Target, an ATP-dependent zinc protease from Flammeovirgaceae: MKKVTRKAEKVLIGSTDHVDIPQLHLQDIACKIDTGAETSAIHCHKVKLIEREGQELICFELLDPEHRQYNGKVFTTSNFKERKVKNTSGSAEYRYVITAEVVIFGKAYTTEFTLADRERMKFPILLGKRLLKKNFLVDVSKDNLSFKQKNNHDSEK

Starting design, a 77-residue minibinder: QKSRSDMTLEELLLEFLIILYERAKRSKKKDEKHVESLKENIISTRRAIANGGPVFVEFTKEELEEFERYVEEVENQ

The two are predicted to dock like this:
């Protein structure tokens, strides 16, 4: 007796792409599809908190000064949390995490991004397994599949 | 009118954006792009506060420093 089960199709994505994060005013920003990472990450600088009576805003700068989209401005948001993680020495560290929407193949995905000060990055954005495992199949031989689709649609109009 | 000592940090942020906007509108060296950007920030922030959604505000470094002083002044009242 033969059983055939149809699974919901995942979208094919390459090893790198360019995506949008509208809440952070980022358009066509370079990203790496990072199957070795659990959580997505955003490269940022000068992370600090403003606190008043138990309420907090996190502040951070995006991108390196050499990046084409760098504008020297600071984002503030209340939409963040701290996540306790263990480093390789076994001691605990805290990382800041924001929640924002990333647009890939014209669809918005709400996901967490760890704020990281990552020196000299070609890819300011890493997309991790938490976003990938439910939504995408990764073909490491491909690049810019979402970006190419976006530009192809724009030129047909 | 709500006292500043009773405002949440997000409400103080909104009030500060309005101060910046009114100042920018009256400036002799008016920068229309900056005025429009502040207006958009106010609209999105007001909407987020009303709906309980995430607030994202983009500042210049100078504006952030001024906001920090504004918050400190409210705390010292």
């Amino acid at each position: 007796m033969k059983k055939v089960t149809r699974k919901a199709e995942k979208v094919l994505i390459g090893s790198t792409d360019h995506v949008d994060i509208p809440q952070l005013h980022l358009q066509d920003i370079a990203c790496k599809i990072d199957t070795g990472a659990e959580t997505s990450a955003i490269h940022c600088h000068k992370v600090k908190l403003i606190e008043r009576e138990g309420q907090e805003l996190i502040c951070f700068e995006l991108l390196d000064p050499e990046h084409r989209q760098y504008n020297g401005k600071v984002f503030t948001t209340s939409n963040f949390k701290e996540r306790k993680v263990k480093n390789t020495s076994g001691s605990a560290e805290y990382r800041y995490v924001i929640t924002a929407e990333v647009v890939i193949f014209g669809k918005a995905y709400t996901t967490e991004f760890t704020l990281a000060d990552r020196e000299r990055m070609k890819f300011p954005i890493l997309l991790g397994k938490r976003l990938l495992k439910k939504n995408f199949l990764v073909d490491v031989s491909k690049d810019n599949l979402s970006f190419k689709q976006k530009n192809n649609h724009d030129s047909e109009k | 009118q709500k006292s500043r000592s009773d405002m949440t940090l997000e409400e103080l942020l909104l009030e500060f954006l309005i101060i910046l906007y009114e100042r920018a509108k009256r400036s002799k060296k008016k920068d229309e792009k900056h005025v429009e950007s502040l207006k958009e920030n106010i609209i999105s922030t007001r909407r987020a506060i009303a709906n309980g959604g995430p607030v994202f505000v983009e500042f210049t470094k100078e504006e952030l420093e001024e906001f920090e002083r504004y918050v400190e002044e409210v705390e010292n009242q």

The site consisted of target strands and adjoining loops. Binder Val57 and Phe59 paired backbone to backbone with target Thr76 and Val74, while the binder's opening loop and its first and third helices met the region around target Ile50, Arg52 and Leu57. All structures and binding effects described here were predicted, not measured. Each mutant was made from the running best, initially the starting design.

## Mutant 1: Leu9→Met/Glu75→Asp

Binder Leu9, in the first helix, lay against target Ile50, Arg52, Gln55, Glu56 and Leu57; binder Glu75, in the third, touched target Arg52. The pair was predicted to leave the complex about as stable and was not kept. Asp75 formed a salt bridge with target Arg52, while Met9 lost target Ile50 and Glu56, changes that may have offset each other.

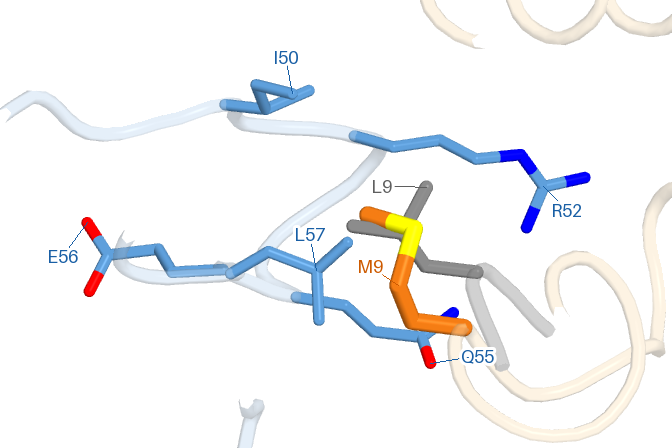
Leu9→Met, with the old side chain gray, the new one orange, and target residues including Ile50, Arg52 and Leu57 blue. Here and below, any dashes link polar atoms that lie close in one sampled model; some don't hold up in repeat predictions, and the text doesn't count them.

## Mutant 2: Arg4→Gln/Phe56→Ile

In the binder's loops, Arg4 made a backbone hydrogen bond to target Arg52, and Phe56 rested on target Gln23, Leu24 and Thr77. Computed binding was essentially unaltered, and the running best stood. Gln4 only grazed the target. Ile56 lost target Leu24 but held Gln23 and Thr77, suggesting that another hydrophobic side chain could serve here.

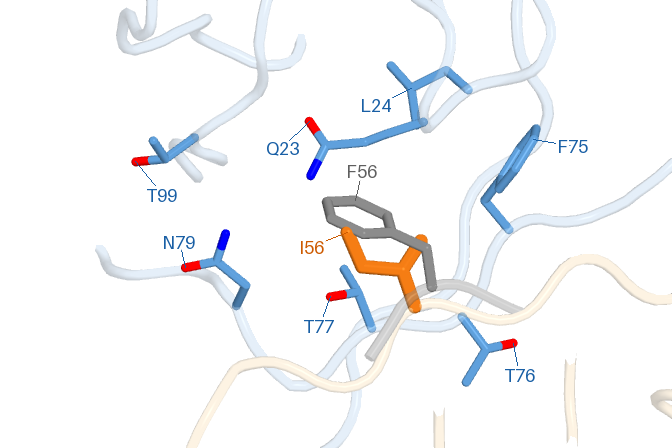
Phe56→Ile beside target Gln23, Leu24 and Thr77.

## Mutant 3: Glu58→Asn/Phe59→Leu

On the binder strand, Glu58 hydrogen-bonded to target His25 and Asn71 and lay against His25, Lys73 and Phe75; binder Phe59 covered target Thr76. The predicted effect was unfavorable, and both mutations were dropped. Strand pairing survived, but Asn58 retained only target Lys73 and Phe75, and Leu59 no longer reached target Thr76. Reduced packing at either position may have been responsible.

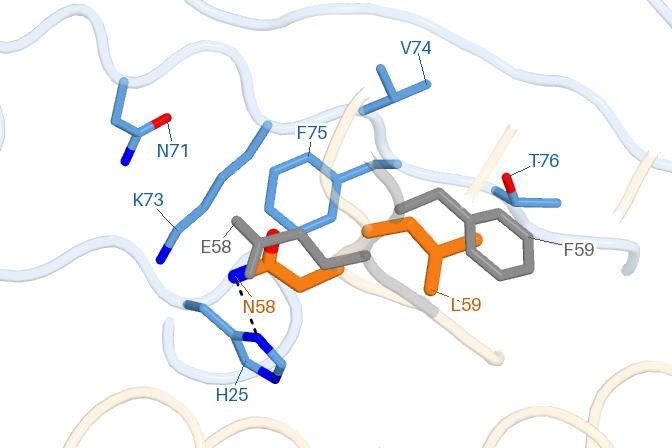
Glu58→Asn/Phe59→Leu with target His25, Lys73, Phe75 and Thr76.

## Mutant 4: Arg4→Trp/Leu12→Lys

Binder Arg4 and the first-helix residue Leu12 both contacted target Arg52. With the mutations in place, the binder roughly matched the running best in predicted binding and did not replace it. Trp4 found no stable partner, whereas Lys12 formed a salt bridge with target Glu53 and a hydrogen bond to Gln55. These possibly compensated for the opening loop's lost backbone bonds to target Arg52.

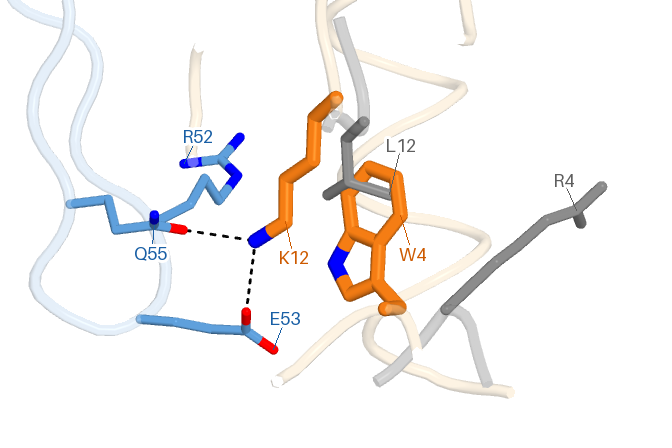
Arg4→Trp/Leu12→Lys with target Arg52, Glu53 and Gln55.

## Mutant 5: Phe56→Met/Val57→Lys

Binder Phe56 sat on target Gln23, Leu24 and Thr77, and binder Val57 paired with target Thr76. The mutations were predicted to destabilize the complex greatly and were discarded. Both new residues kept these contacts, although binder Glu58 lost target Asn71 and binder Val71 lost target Arg52. The contacts did not explain so large a decline; lysine's lower strand propensity may have contributed.

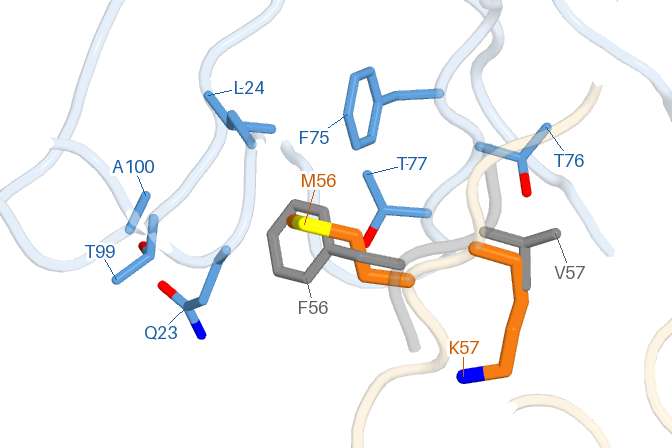
Phe56→Met/Val57→Lys near target Gln23, Leu24, Thr76 and Thr77.

## Mutant 6: Leu12→Met/Glu75→Arg

Binder Leu12 and Glu75 both leaned on target Arg52. Computed binding was about the same, so neither mutation was retained. Met12 preserved its contact, while Arg75 brought a positive charge close to target Arg52. Position 75 therefore appeared tolerant even of charge reversal.

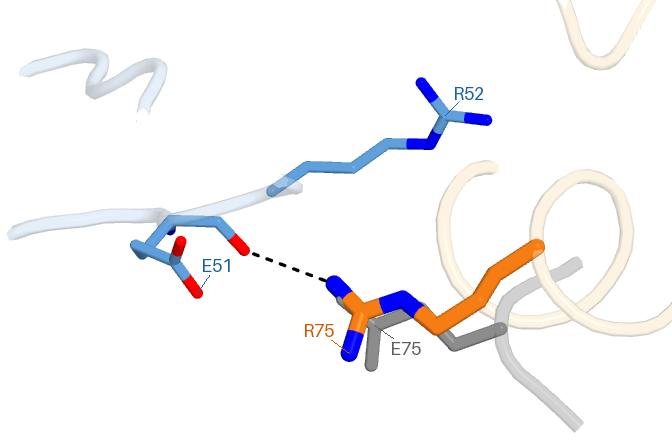
Glu75→Arg beside target Glu51 and Arg52.

## Mutant 7: Leu9→Phe/Glu10→Asp

Binder Leu9 occupied the patch around target Ile50, Arg52 and Leu57, and its neighbor Glu10 touched and hydrogen-bonded to target Ser78. The predicted effect was favorable, and this mutant became the running best. Phe9 kept all of leucine's partners, Asp10 kept the hydrogen bond, and binder Met7 gained a backbone bond to target Gln55. The larger ring plausibly filled the patch better, though neither mutation was tested alone.

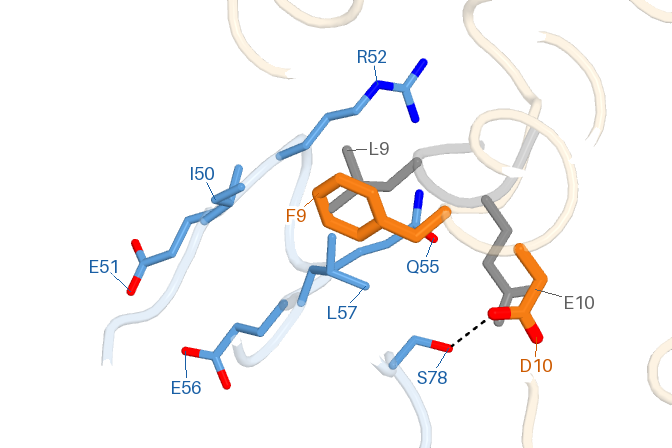
Leu9→Phe/Glu10→Asp with target Ile50, Arg52, Gln55, Leu57 and Ser78.

## Mutant 8: Asp10→Glu/Pro54→Lys

Binder Asp10 bonded to target Ser78, and Pro54, in a binder loop, touched target Asn79. With both replaced, the binder was predicted to underperform the running best and was set aside. Both contacts persisted, offering no explanation. Proline's rigidity or aspartate's shorter side chain may have mattered.

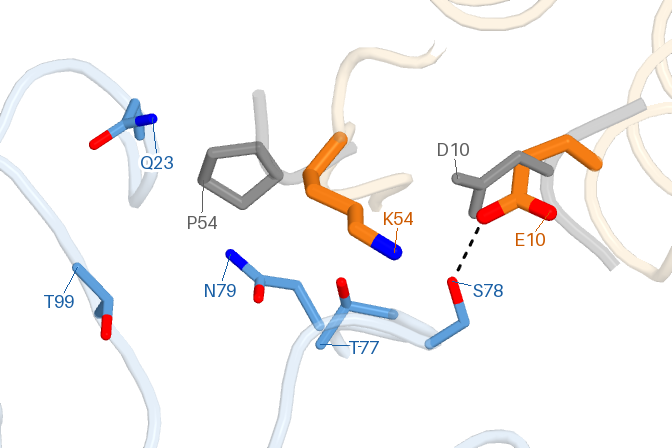
Asp10→Glu/Pro54→Lys near target Ser78 and Asn79.

## Mutant 9: Ser5→Leu/Phe59→Tyr

Ser5, in the binder's opening loop, made a backbone hydrogen bond to target Arg52; binder Phe59 lay over target Thr76. The pair strongly destabilized the modelled complex and was rejected. Tyr59 added a hydrogen bond to target Thr76, while Leu5 lost the backbone bond. That loss, or the cost of removing water from the new hydroxyl, could have outweighed the gain.

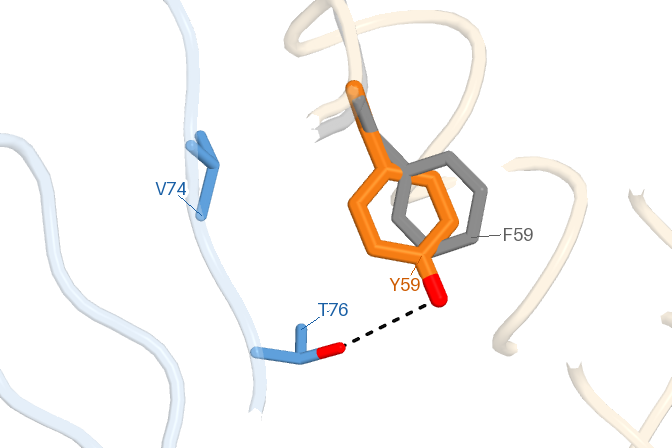
Phe59→Tyr with target Val74 and Thr76.

## Mutant 10: Pro54→Leu/Leu64→Val

Binder Pro54 touched target Asn79, and Leu64, in the binder's third helix, met target Cys59 and Val74. Computed binding was much weaker, and the running best stood. Leu54 additionally reached target Thr99, but the shorter Val64 lost target Cys59. A looser loop, thinner hydrophobic packing or both were plausible causes.

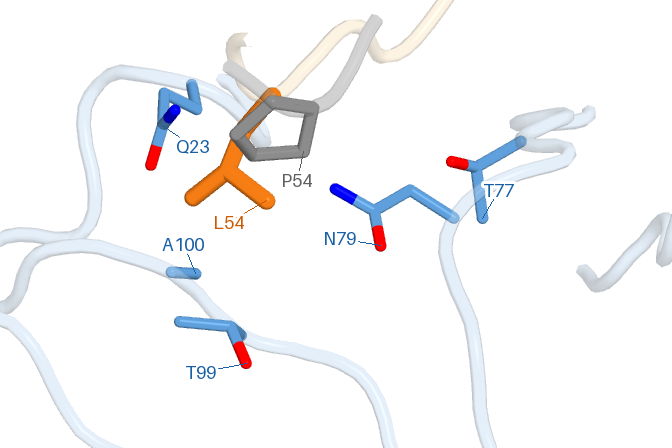
Pro54→Leu beside target Asn79 and Thr99.

## Mutant 11: Phe9→Met/Leu13→Gln

In the binder's first helix, Phe9 covered the patch around target Ile50 and Leu57, while Leu13 only brushed target Leu57 and Thr76. The predicted effect was roughly neutral, and the pair was not adopted. Met9 kept the patch except target Glu56; Gln13 settled against target Leu57 and hydrogen-bonded to Thr76. Either methionine sufficed or Gln13 compensated for it.

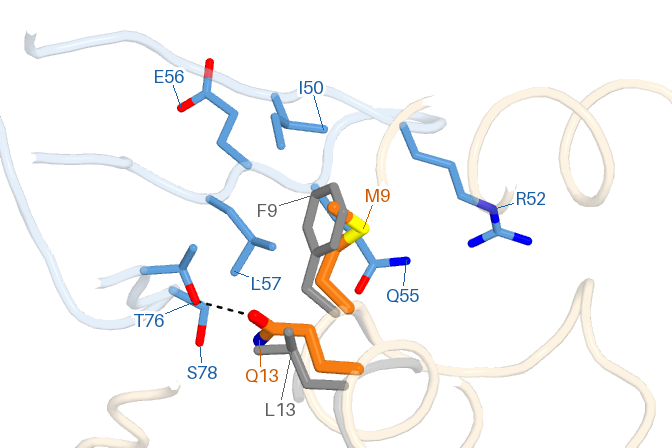
Phe9→Met/Leu13→Gln with target Ile50, Glu56, Leu57 and Thr76.

## Mutant 12: Leu13→Tyr/Phe56→Glu

Binder Leu13 scarcely met the target, whereas binder Phe56 now contacted target Gln23, Leu24, Thr77, Ile98 and Ala100. With these mutations, predicted binding fell far below that of the running best, and both were dropped. No reliable bound arrangement emerged, so new contacts could not be assigned. A charge on this partly hydrophobic surface was probably costly, although the bulky Tyr13 could also have interfered.

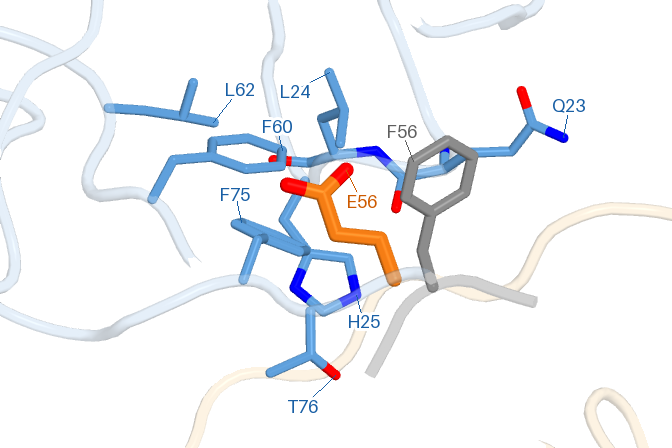
Phe56→Glu, overlaid on the earlier design's pose, with target Gln23, Leu24 and Phe75.

## Mutant 13: Phe56→Ser/Glu75→Gln

Binder Phe56 covered the surface around target Leu24 and Ile98, and binder Glu75 touched target Arg52. The mutations were predicted to destabilize the complex severely and were not kept. Ser56 made almost no contact, while Gln75 held target Arg52 and bonded to the backbone of Glu51. Given the earlier tolerance at position 75, removal of the ring was the likelier cause.

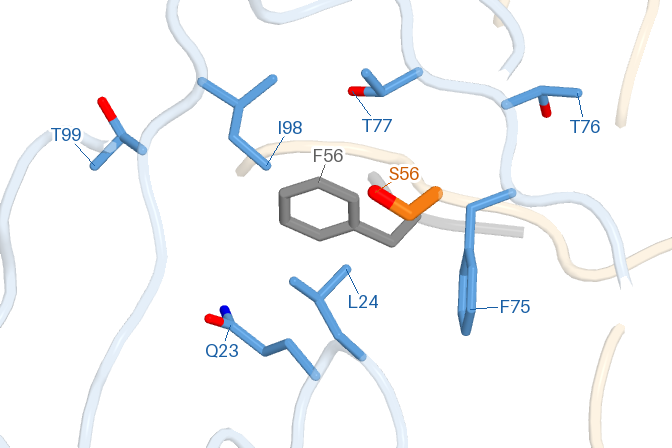
Phe56→Ser with target Gln23, Leu24, Thr77 and Ile98.

## Mutant 14: Phe9→Leu/Lys61→Pro

Binder Phe9 lay on the patch that included target Ile50. Lys61, in the binder's third helix, formed a salt bridge with target Glu61 and sat near the like-charged target Lys46. Computed binding was weaker, and the mutant was discarded. Leu9 lost target Ile50, and Pro61 gave up the salt bridge. Either loss could have contributed, as could proline's constraint on the helix backbone.

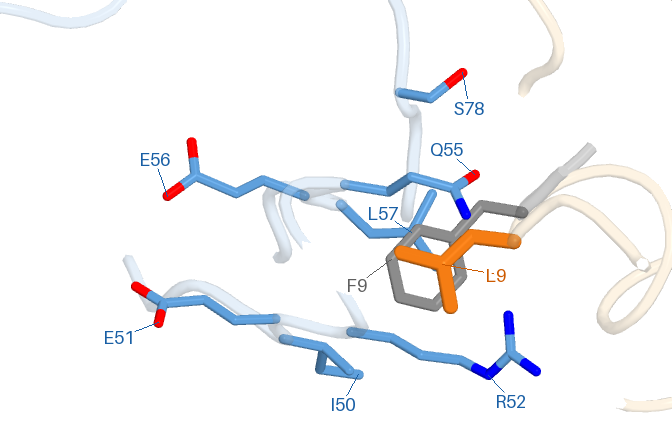
Phe9→Leu near target Ile50, Arg52, Gln55 and Leu57.

## Mutant 15: Ser5→Lys/Glu58→His

Binder Ser5 made its backbone bond to target Arg52; binder Glu58 bonded to target His25 and Asn71 and rested on His25, Lys73 and Phe75. The predicted effect was favorable, giving a new running best. Lys5 retained the backbone bond, and His58 kept the packing without the hydrogen bonds, suggesting that a ring suited this partly aromatic surface. Binder Glu75 also gained a salt bridge with target Arg52. Neither mutation could be credited alone.

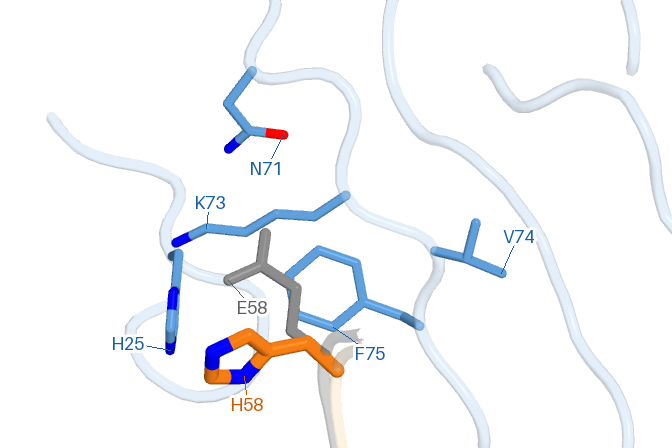
Glu58→His with target His25, Asn71, Lys73 and Phe75.

## Mutant 16: Phe9→Gln/Val57→Leu

Binder Phe9 spanned target Ile50, Arg52, Gln55, Glu56 and Leu57, and binder Val57 paired with target Thr76. With both replaced, the binder was predicted to underperform the running best by a wide margin and was rejected. Gln9 retained only target Gln55 and Leu57. Binder Leu57 stayed paired but lost a further hydrogen bond to target Thr76. Lost hydrophobic packing and a less strand-favoring residue may both have contributed.

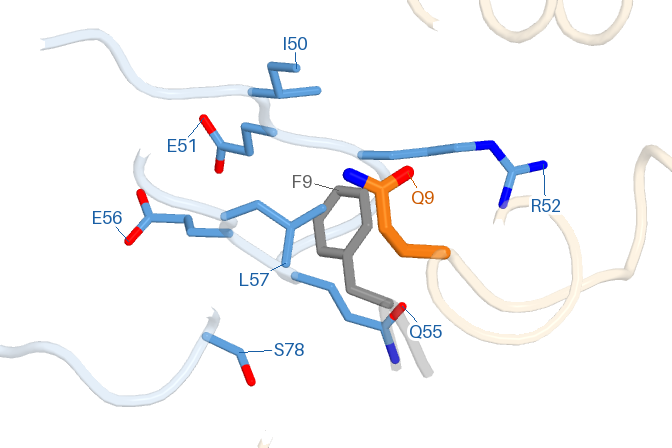
Phe9→Gln beside target Ile50, Arg52, Gln55 and Leu57.

## Final design and target preferences

The overall best was mutant 15, carrying Ser5→Lys/Leu9→Phe/Glu10→Asp/Glu58→His. Its predicted binding was far better than that of the starting design, and its interface was modelled with confidence.

Final sequence: QKSRKDMTFDELLLEFLIILYERAKRSKKKDEKHVESLKENIISTRRAIANGGPVFVHFTKEELEEFERYVEEVENQ

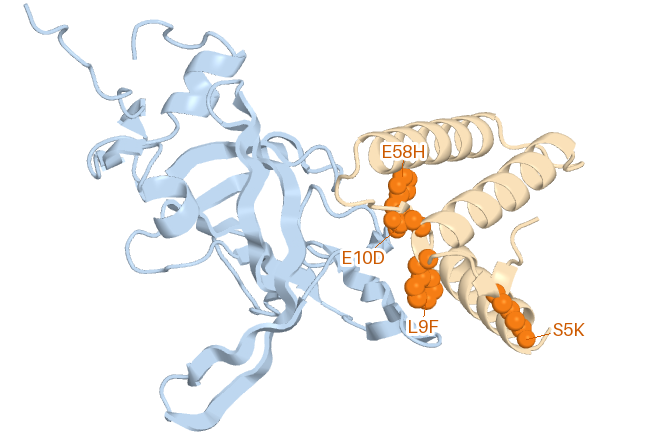
The final complex, with the target pale blue, the binder pale orange and the side chains that differ from the start as orange spheres.

The predictions favored a binder strand paired with target Val74 and Thr76, supported by large hydrophobic side chains at binder positions 9 and 56. Phe9 covered the patch around target Ile50 and Leu57, and Phe56 the one around target Leu24 and Ile98; methionine and isoleucine, respectively, were tolerated in particular pairings. The favored binder also had Asp10 bonded to target Ser78, His58 against target His25 and Phe75, and opening-loop backbone bonds to target Arg52. It retained Pro54, Val57, Phe59, the salt-bridging Lys61 and the hydrophobic Leu64, whereas positions 4, 12 and 75 appeared permissive.

Because mutations came in pairs, single-position preferences remained inferences. On that basis, the predictions argued against small or polar side chains at binder positions 9 and 56, shorter ones at 58, 59 and 64, tyrosine at 59, proline at 61, and replacement of Pro54 or the β-branched Val57.